# Side-chain changes in a nanobody against ATP synthase epsilon chain

The starting design is a nanobody modelled against a strand-rich face of the ATP synthase epsilon chain from Verrucomicrobiota. All structures and outcomes here are computed predictions, with no experimental measurement behind them.

Target: MRVFSLIVRDPTHVIRRDDVVSFVGADASGSFGILAGHERFLTSLRFGLARFRIAGDDGINYLALASGLLSFRENTATICTQHFFLDRDRDRIAQALEGEIKREEADLREMHTIARNLEREMLRRLWELGRTAPRRVL

Starting design: QVQLQESGGGLVQPGGSLRLSCAASGSNVIIIFMGWYRQVPGKERELVATIARNGGTNFADSARGRFTISRGNAKNTVYLQMNNLKPEDTAVYYCWSWADNDLDPETWGQGTQVTVSS

Structure prediction before any mutation:
């Protein structure tokens, strides 16, 4: 059986498996699969769940990912991400994925709040300039 | 849910050929891989052949060079052409699919018997 290598890395951890038979991930165009000998390929992984199998094992290895990059070349898939979890237990990985969704939602809300506060401050400063600045003909 | 229907098994003499087919139905999901596993009683199930939606293939070493795998035009049907069959190829052959489903990606057929005997 042909196998390929999988490397997954975030800032604090790296895993390497050299006995991978199949990998399934997702990008903007949807889910995709990788087998040994896949052509060269670079894509942005979506936030979510990837899966892979290793030789001689019927079990699924679940990989919960923050968004990241996947590069396949020279029979090696390399994933660089900000955070990942790896587990064979479906319930634990579902919980890890749910936790990442909640963290992502909280980050987006913080960004929206910061953007709104900046907009309010800019409008206030423009109003103050209109009260005290010479009139401009534009 | 994906449902798999296999056909094409049977009894064949050594050196003979069989073609297995498997049709996936009832699916609203994208099927990423399809393939075949086989099982001899008392042994673990083993991968025989896999085909990806993009056409990539993989084979067990015992099948490489003798077996070919292909998808139909709609890509929800898979065929396993088995040539130069040997007695050690005798097993129950299971169609297998891996779909784009986070919770339950795998589906297995009910199996079809392949017997290679003189």
């Amino acid at each position: 059986m042909r196998v390929f290598s999988l490397i997954v890395r975030d800032p604090t951890h790296v895993i390497r498996r050299d006995d991978v038979v199949s990998f399934v991930g997702a990008d903007a165009s949807g889910s995709f699969g990788i087998l040994a000998g896949h052509e060269r390929f670079l894509t942005s992984l979506r936030f979510g769940l990837a899966r892979f199998r290793i030789a001689g094992d019927d079990g699924i290895n679940y990989l919960a990912l923050a968004s990241g990059l996947l590069s396949f070349r020279e029979n090696t898939a390399t994933i660089c991400t900000q955070h990942f979890f790896l587990d064979r237990d479906r319930d634990r990985i579902a919980q890890a994925l749910e936790g990442e969704i909640k963290r992502e939602e909280a980050d987006l809300r913080e960004m929206h709040t910061i953007a709104r506060n900046l907009e309010r401050e800019m409008l206030r400063r423009l109003w103050e300039l209109g009260r005290t600045a010479p009139r401009r003909v534009l | 849910q994906v449902q798999l229907q296999e056909s094409g098994g049977g009894l064949v003499q050594p050196g003979g050929s069989l073609r297995l087919s498997c049709a996936a139905s009832g699916s609203n999901v994208i099927i990423i891989f399809m393939g075949w596993y086989r099982q001899v009683p008392g042994k673990e199930r083993e991968l025989v052949a896999t085909i990806a939606r993009n056409g990539g293939t993989n084979f067990a070493d015992s099948a490489r060079g003798r077996f070919t795998i292909s998808r139909g035009n709609a890509k929800n049907t898979v065929y396993l052409q088995m040539n130069n069959l040997k007695p050690e190829d005798t097993a129950v052959y299971y169609c297998w699919s891996w779909a784009d489903n986070d919770l339950d990606p795998e589906t297995w057929g009910q199996g079809t018997q392949v017997t290679v005997s003189s």

Numbering runs sequentially along each chain, without an antibody scheme. The binder's CDR1 lies over target Val24 and Ser31, CDR2 meets Leu35, and CDR3 runs past Arg51, Arg53 and Ile60 toward Arg90. The framework also reaches the target's N-terminus. Each variant is built on, and compared with, the best design so far, called the working design.

## A52V

Binder Ala52, in CDR2, packs against target Leu35. A52V is predicted to weaken binding. The variant has no reliable placement on the target, and I suspect the branched valine needs more room than the site offers.

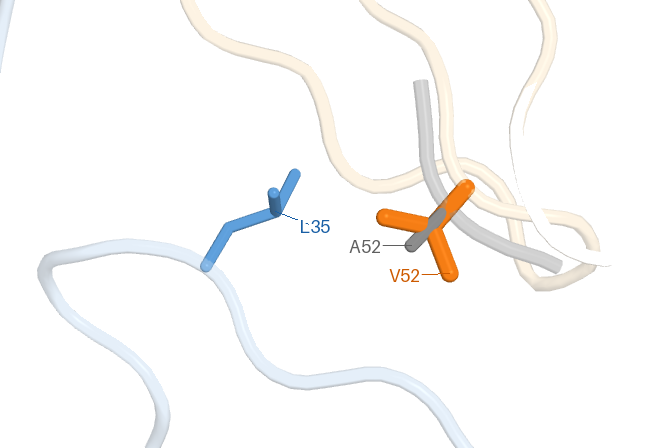
A52V beside target Leu35, with the old side chain gray, the new one orange and target residues blue. Throughout, dashed lines are the polar contacts of just the one model drawn; the text follows the consensus of the predictions, so the two can differ.

## P105D

In CDR3, Pro105 rests against target Arg51. P105D lowers predicted affinity sharply, and the docking becomes uncertain. An acid near arginine looks attractive, but the proline ring probably supplies packing and loop rigidity that aspartate cannot.

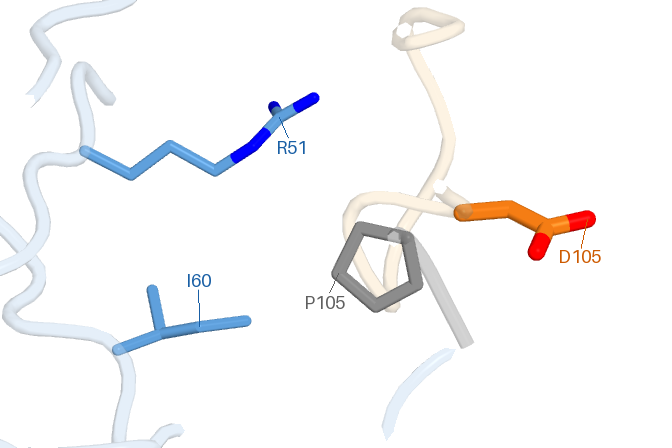
P105D with target Arg51 and Ile60.

## W98K

Trp98 of CDR3 lies across target Val24, Arg51, Arg53 and Ile60. After W98K, the binder is expected to hold on more loosely than the working design. No dependable pose emerges, plausibly because lysine brings positive charge up against the target's arginines.

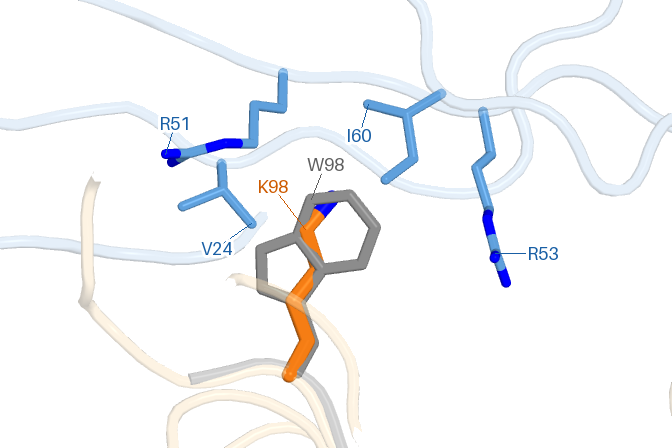
W98K overlaid on the earlier pose, with target Val24, Arg51, Arg53 and Ile60.

## A52M

This change returns to Ala52 and its contact with target Leu35. A52M weakens modelled binding and leaves the pose unsettled. Since flexible methionine loses out as branched valine does, the likely limit is size.

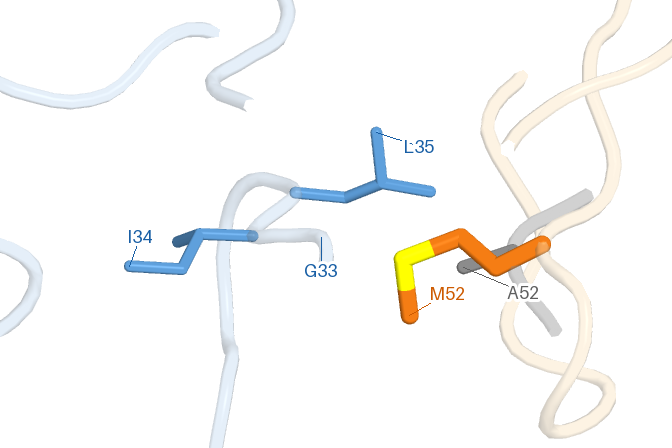
A52M with target Gly33, Ile34 and Leu35.

## E106N

Glu106, in CDR3, forms a salt bridge with target Arg53 and leans on Ile60. Computed affinity falls with E106N, and the binder finds no clear position. Asparagine is shorter and neutral, so it presumably gives up the charge pairing.

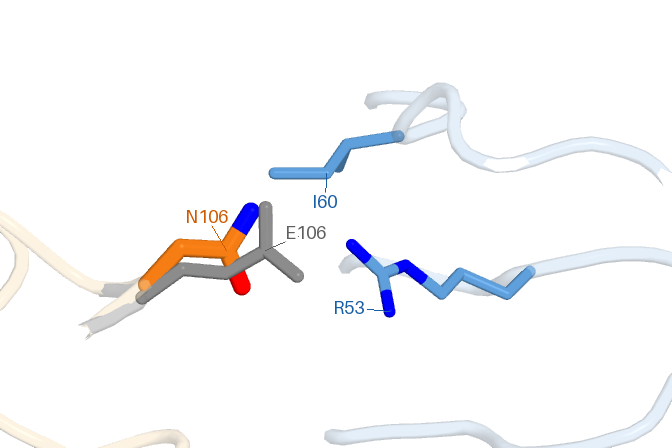
E106N overlaid on the earlier pose, with target Arg53 and Ile60.

## T50K

CDR2's Thr50 also sits against target Leu35. With T50K, the predicted hold is much looser, and the complex is poorly defined. A long, charged lysine is probably hard to accommodate against a leucine. The starting sequence remains the working design.

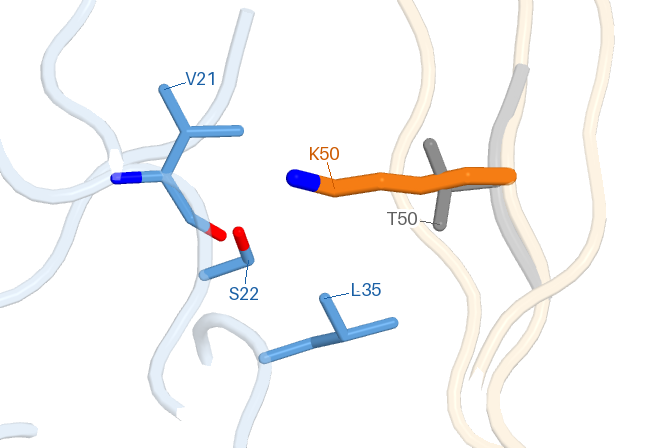
T50K overlaid on the earlier pose, with target Val21, Ser22 and Leu35.

## N54Y

Asn54, in CDR2, only grazes target His38. N54Y is predicted to improve binding greatly and is carried forward. Tyr54 packs against His38 and hydrogen-bonds to the backbone of Leu35, although binder Glu106 slips off target Ile60. Tyrosine likely succeeds by filling underused space with a ring while still offering a polar group.

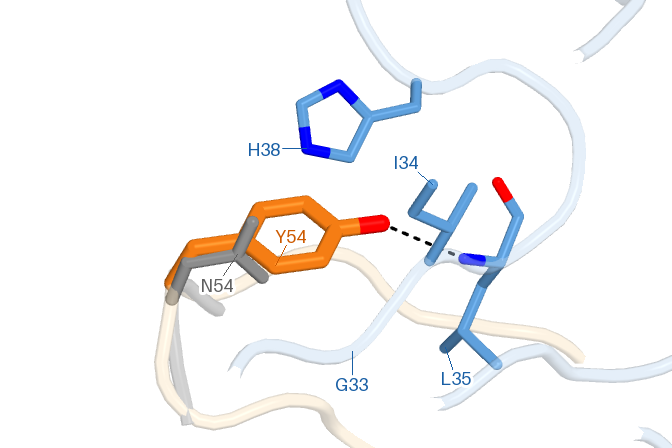
N54Y with target Gly33, Ile34, Leu35 and His38.

## D102F

Asp102 of CDR3 hydrogen-bonds through its backbone to target Arg51. Predicted affinity drops steeply with D102F, and no convincing pose remains. Phenylalanine could in principle keep a backbone bond, so the cost may be the lost negative charge or a bulky ring disturbing the loop.

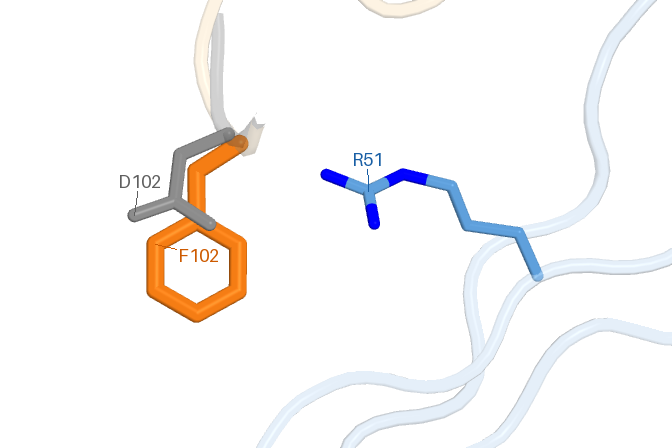
D102F overlaid on the earlier pose, with target Arg51.

## N101V

In the working design, CDR3's Asn101 makes only glancing contact with target Arg51. After N101V, the modelled grip is far looser. Val101 makes a backbone hydrogen bond to Arg51, while binder Leu103 loses its backbone bond to target Arg90. That trade hardly explains so large a loss, though valine may shift the loop's preferred shape.

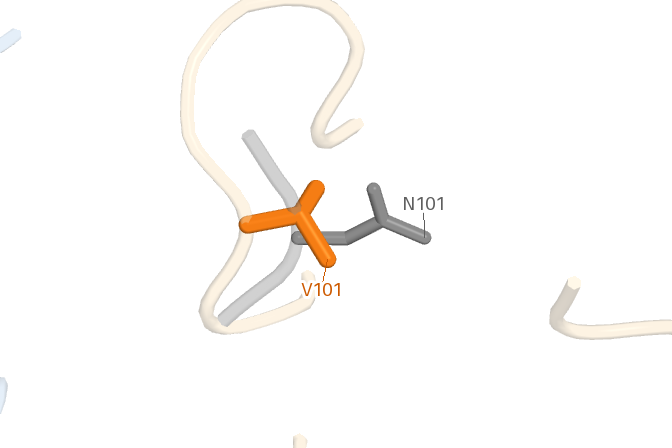
N101V, with no target residue close enough to be drawn.

## L103E

Leu103, further along CDR3, holds target Arg90 by a backbone hydrogen bond. L103E is expected to weaken binding severely. The binder's placement becomes doubtful, despite the apparent charge match. Perhaps the nonpolar leucine helps seat the loop in a way glutamate cannot.

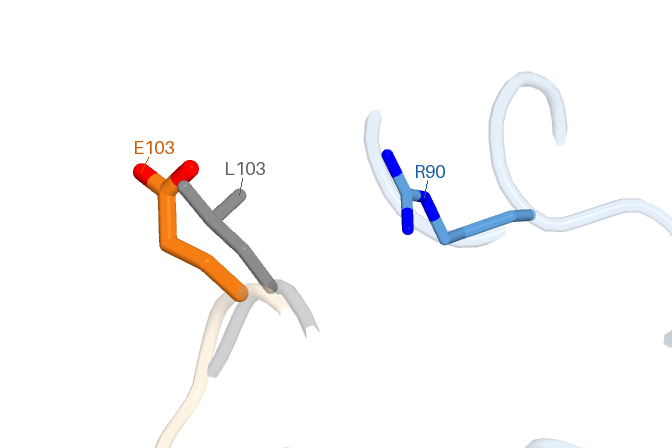
L103E overlaid on the earlier pose, with target Arg90.

## F33L

Binder Phe33, in CDR1, covers target Ser22, Val24, Gly33 and Leu35. F33L cuts computed affinity heavily, leaving no trustworthy pose. Leucine is still hydrophobic, but probably cannot match the flat ring's fit over this patch.

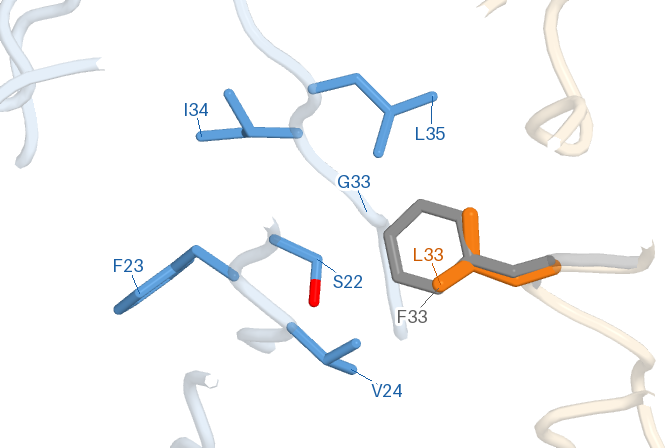
F33L with target Ser22, Phe23, Val24, Gly33, Ile34 and Leu35.

## Y54Q

Tyr54 bonds to the backbone of target Leu35 and lies against His38. With Y54Q, the binder is predicted to hold far less tightly, and its docking is unresolved. Glutamine and the original asparagine both trail tyrosine, suggesting that hydrogen-bonding ability without the ring is insufficient.

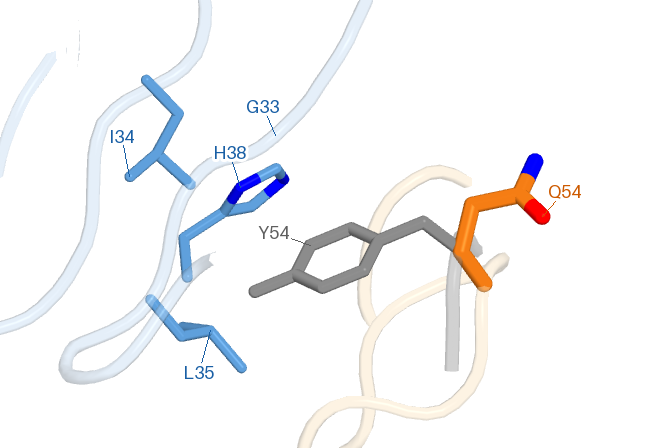
Y54Q with target Gly33, Ile34, Leu35 and His38.

## F33W

Here tryptophan replaces the binder's Phe33 over target Ser22, Val24, Gly33 and Leu35. F33W greatly weakens predicted binding, and the pose is again uncertain. Taken with leucine, this suggests a close shape match to phenylalanine that a larger ring overfills.

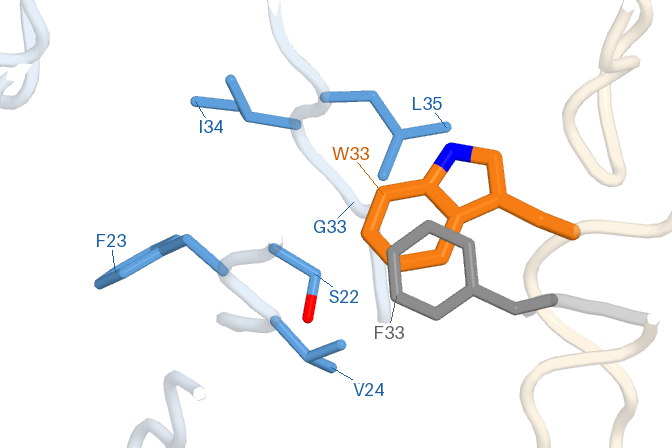
F33W with target Ser22, Phe23, Val24, Gly33, Ile34 and Leu35.

## D100Y

Asp100 of CDR3 nestles against target Ser31 and hydrogen-bonds to it. D100Y brings a large fall in modelled affinity, with no well-defined complex. Tyrosine likely overshoots a short polar contact, and it removes an acid near target Arg51. The working design still carries only N54Y.

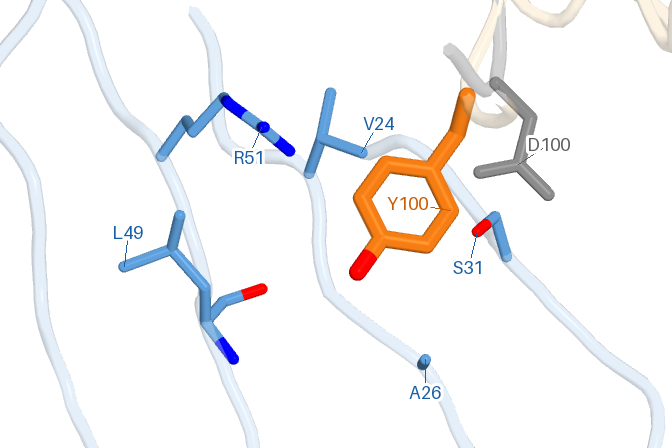
D100Y overlaid on the earlier pose, with target Val24, Ala26, Ser31, Leu49 and Arg51.

## D104Y

Asp104, in CDR3, has no consistent contact with the target. After D104Y, the binder is expected to hold on more tightly, and the change joins the working design. Tyr104 packs against target Arg90, as does binder Leu103 now. Binder Asn101 gains a backbone hydrogen bond to target Arg51, and Asp102 a salt bridge to it. A ring is a good partner for arginine's flat guanidinium group and may settle the whole loop.

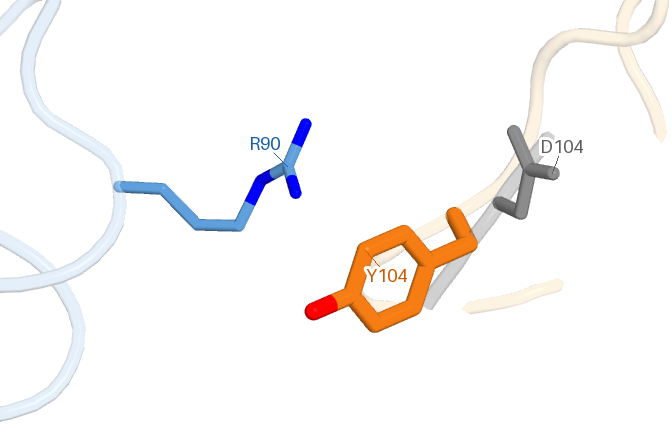
D104Y with target Arg90.

## W98D

In the working design, Trp98 lies against target Val24, Arg51 and Ile60. W98D is predicted to improve binding greatly and is kept. Asp98 forms a salt bridge with Arg51, and binder Ala99 adds a backbone hydrogen bond to that arginine, while Asn101 and Asp102 give up their bonds to it. Binder Phe33 now also reaches target Phe23, and Tyr54 reaches target Gly33. With aspartate ahead of tryptophan, and lysine behind it in an earlier background, charge seems to matter more here than bulk.

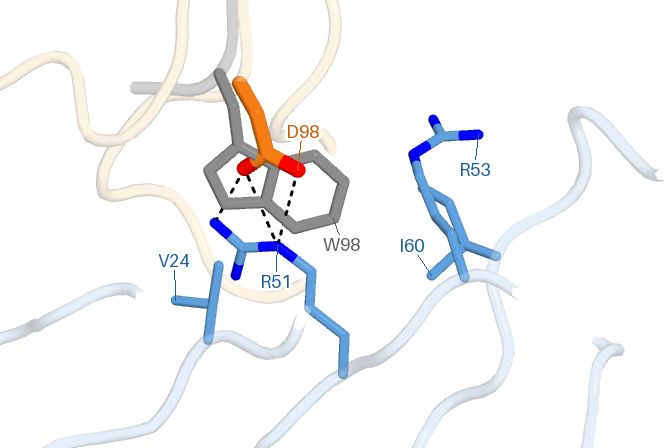
W98D with target Val24, Arg51, Arg53 and Ile60.

## The resulting design

The best design overall is N54Y/W98D/D104Y, with a confidently modelled interface and far stronger predicted binding than the start.

Final design: QVQLQESGGGLVQPGGSLRLSCAASGSNVIIIFMGWYRQVPGKERELVATIARYGGTNFADSARGRFTISRGNAKNTVYLQMNNLKPEDTAVYYCWSDADNDLYPETWGQGTQVTVSS

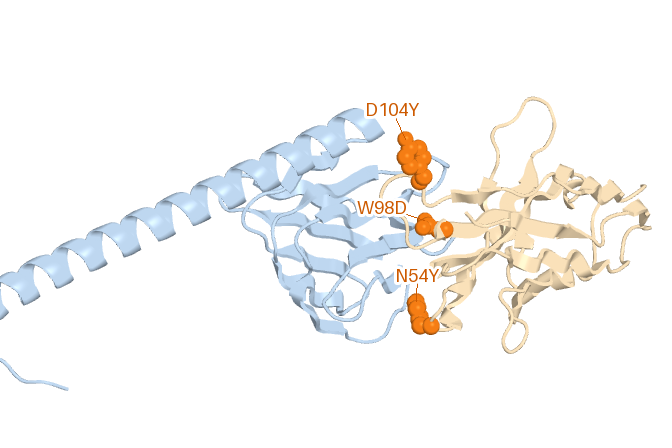
The final complex, with the target pale blue, the binder pale orange and the changed side chains as orange spheres.

## What this target wants

Over the target's Val24 and Leu35 patch, the predictions favor close fit: phenylalanine at binder position 33, a small alanine at 52, and threonine over lysine at 50. At the patch's edge they favor tyrosine at 54, which meets target His38 and the Leu35 backbone.

Around the target's arginines, they favor well-placed acids: binder Asp98 for Arg51 and Glu106 for Arg53, with Asp100 bonding to Ser31 nearby. Target Arg90 appears better served by packing, from binder Leu103 and Tyr104. The rest of that loop does best with Asn101, Asp102 and Pro105 retained. Framework contacts with target Met1, Arg2 and Asp58 complete the interface, but no variant tests them.

The predictions argue against lysine at 50 or 98, extra bulk at 33 or 52, giving up the ring at 33 or 54, and aromatics in place of the acids at 100 and 102. They also warn against adding an acid merely because an arginine is close: that pays at 98, but is costly at 103 and 105.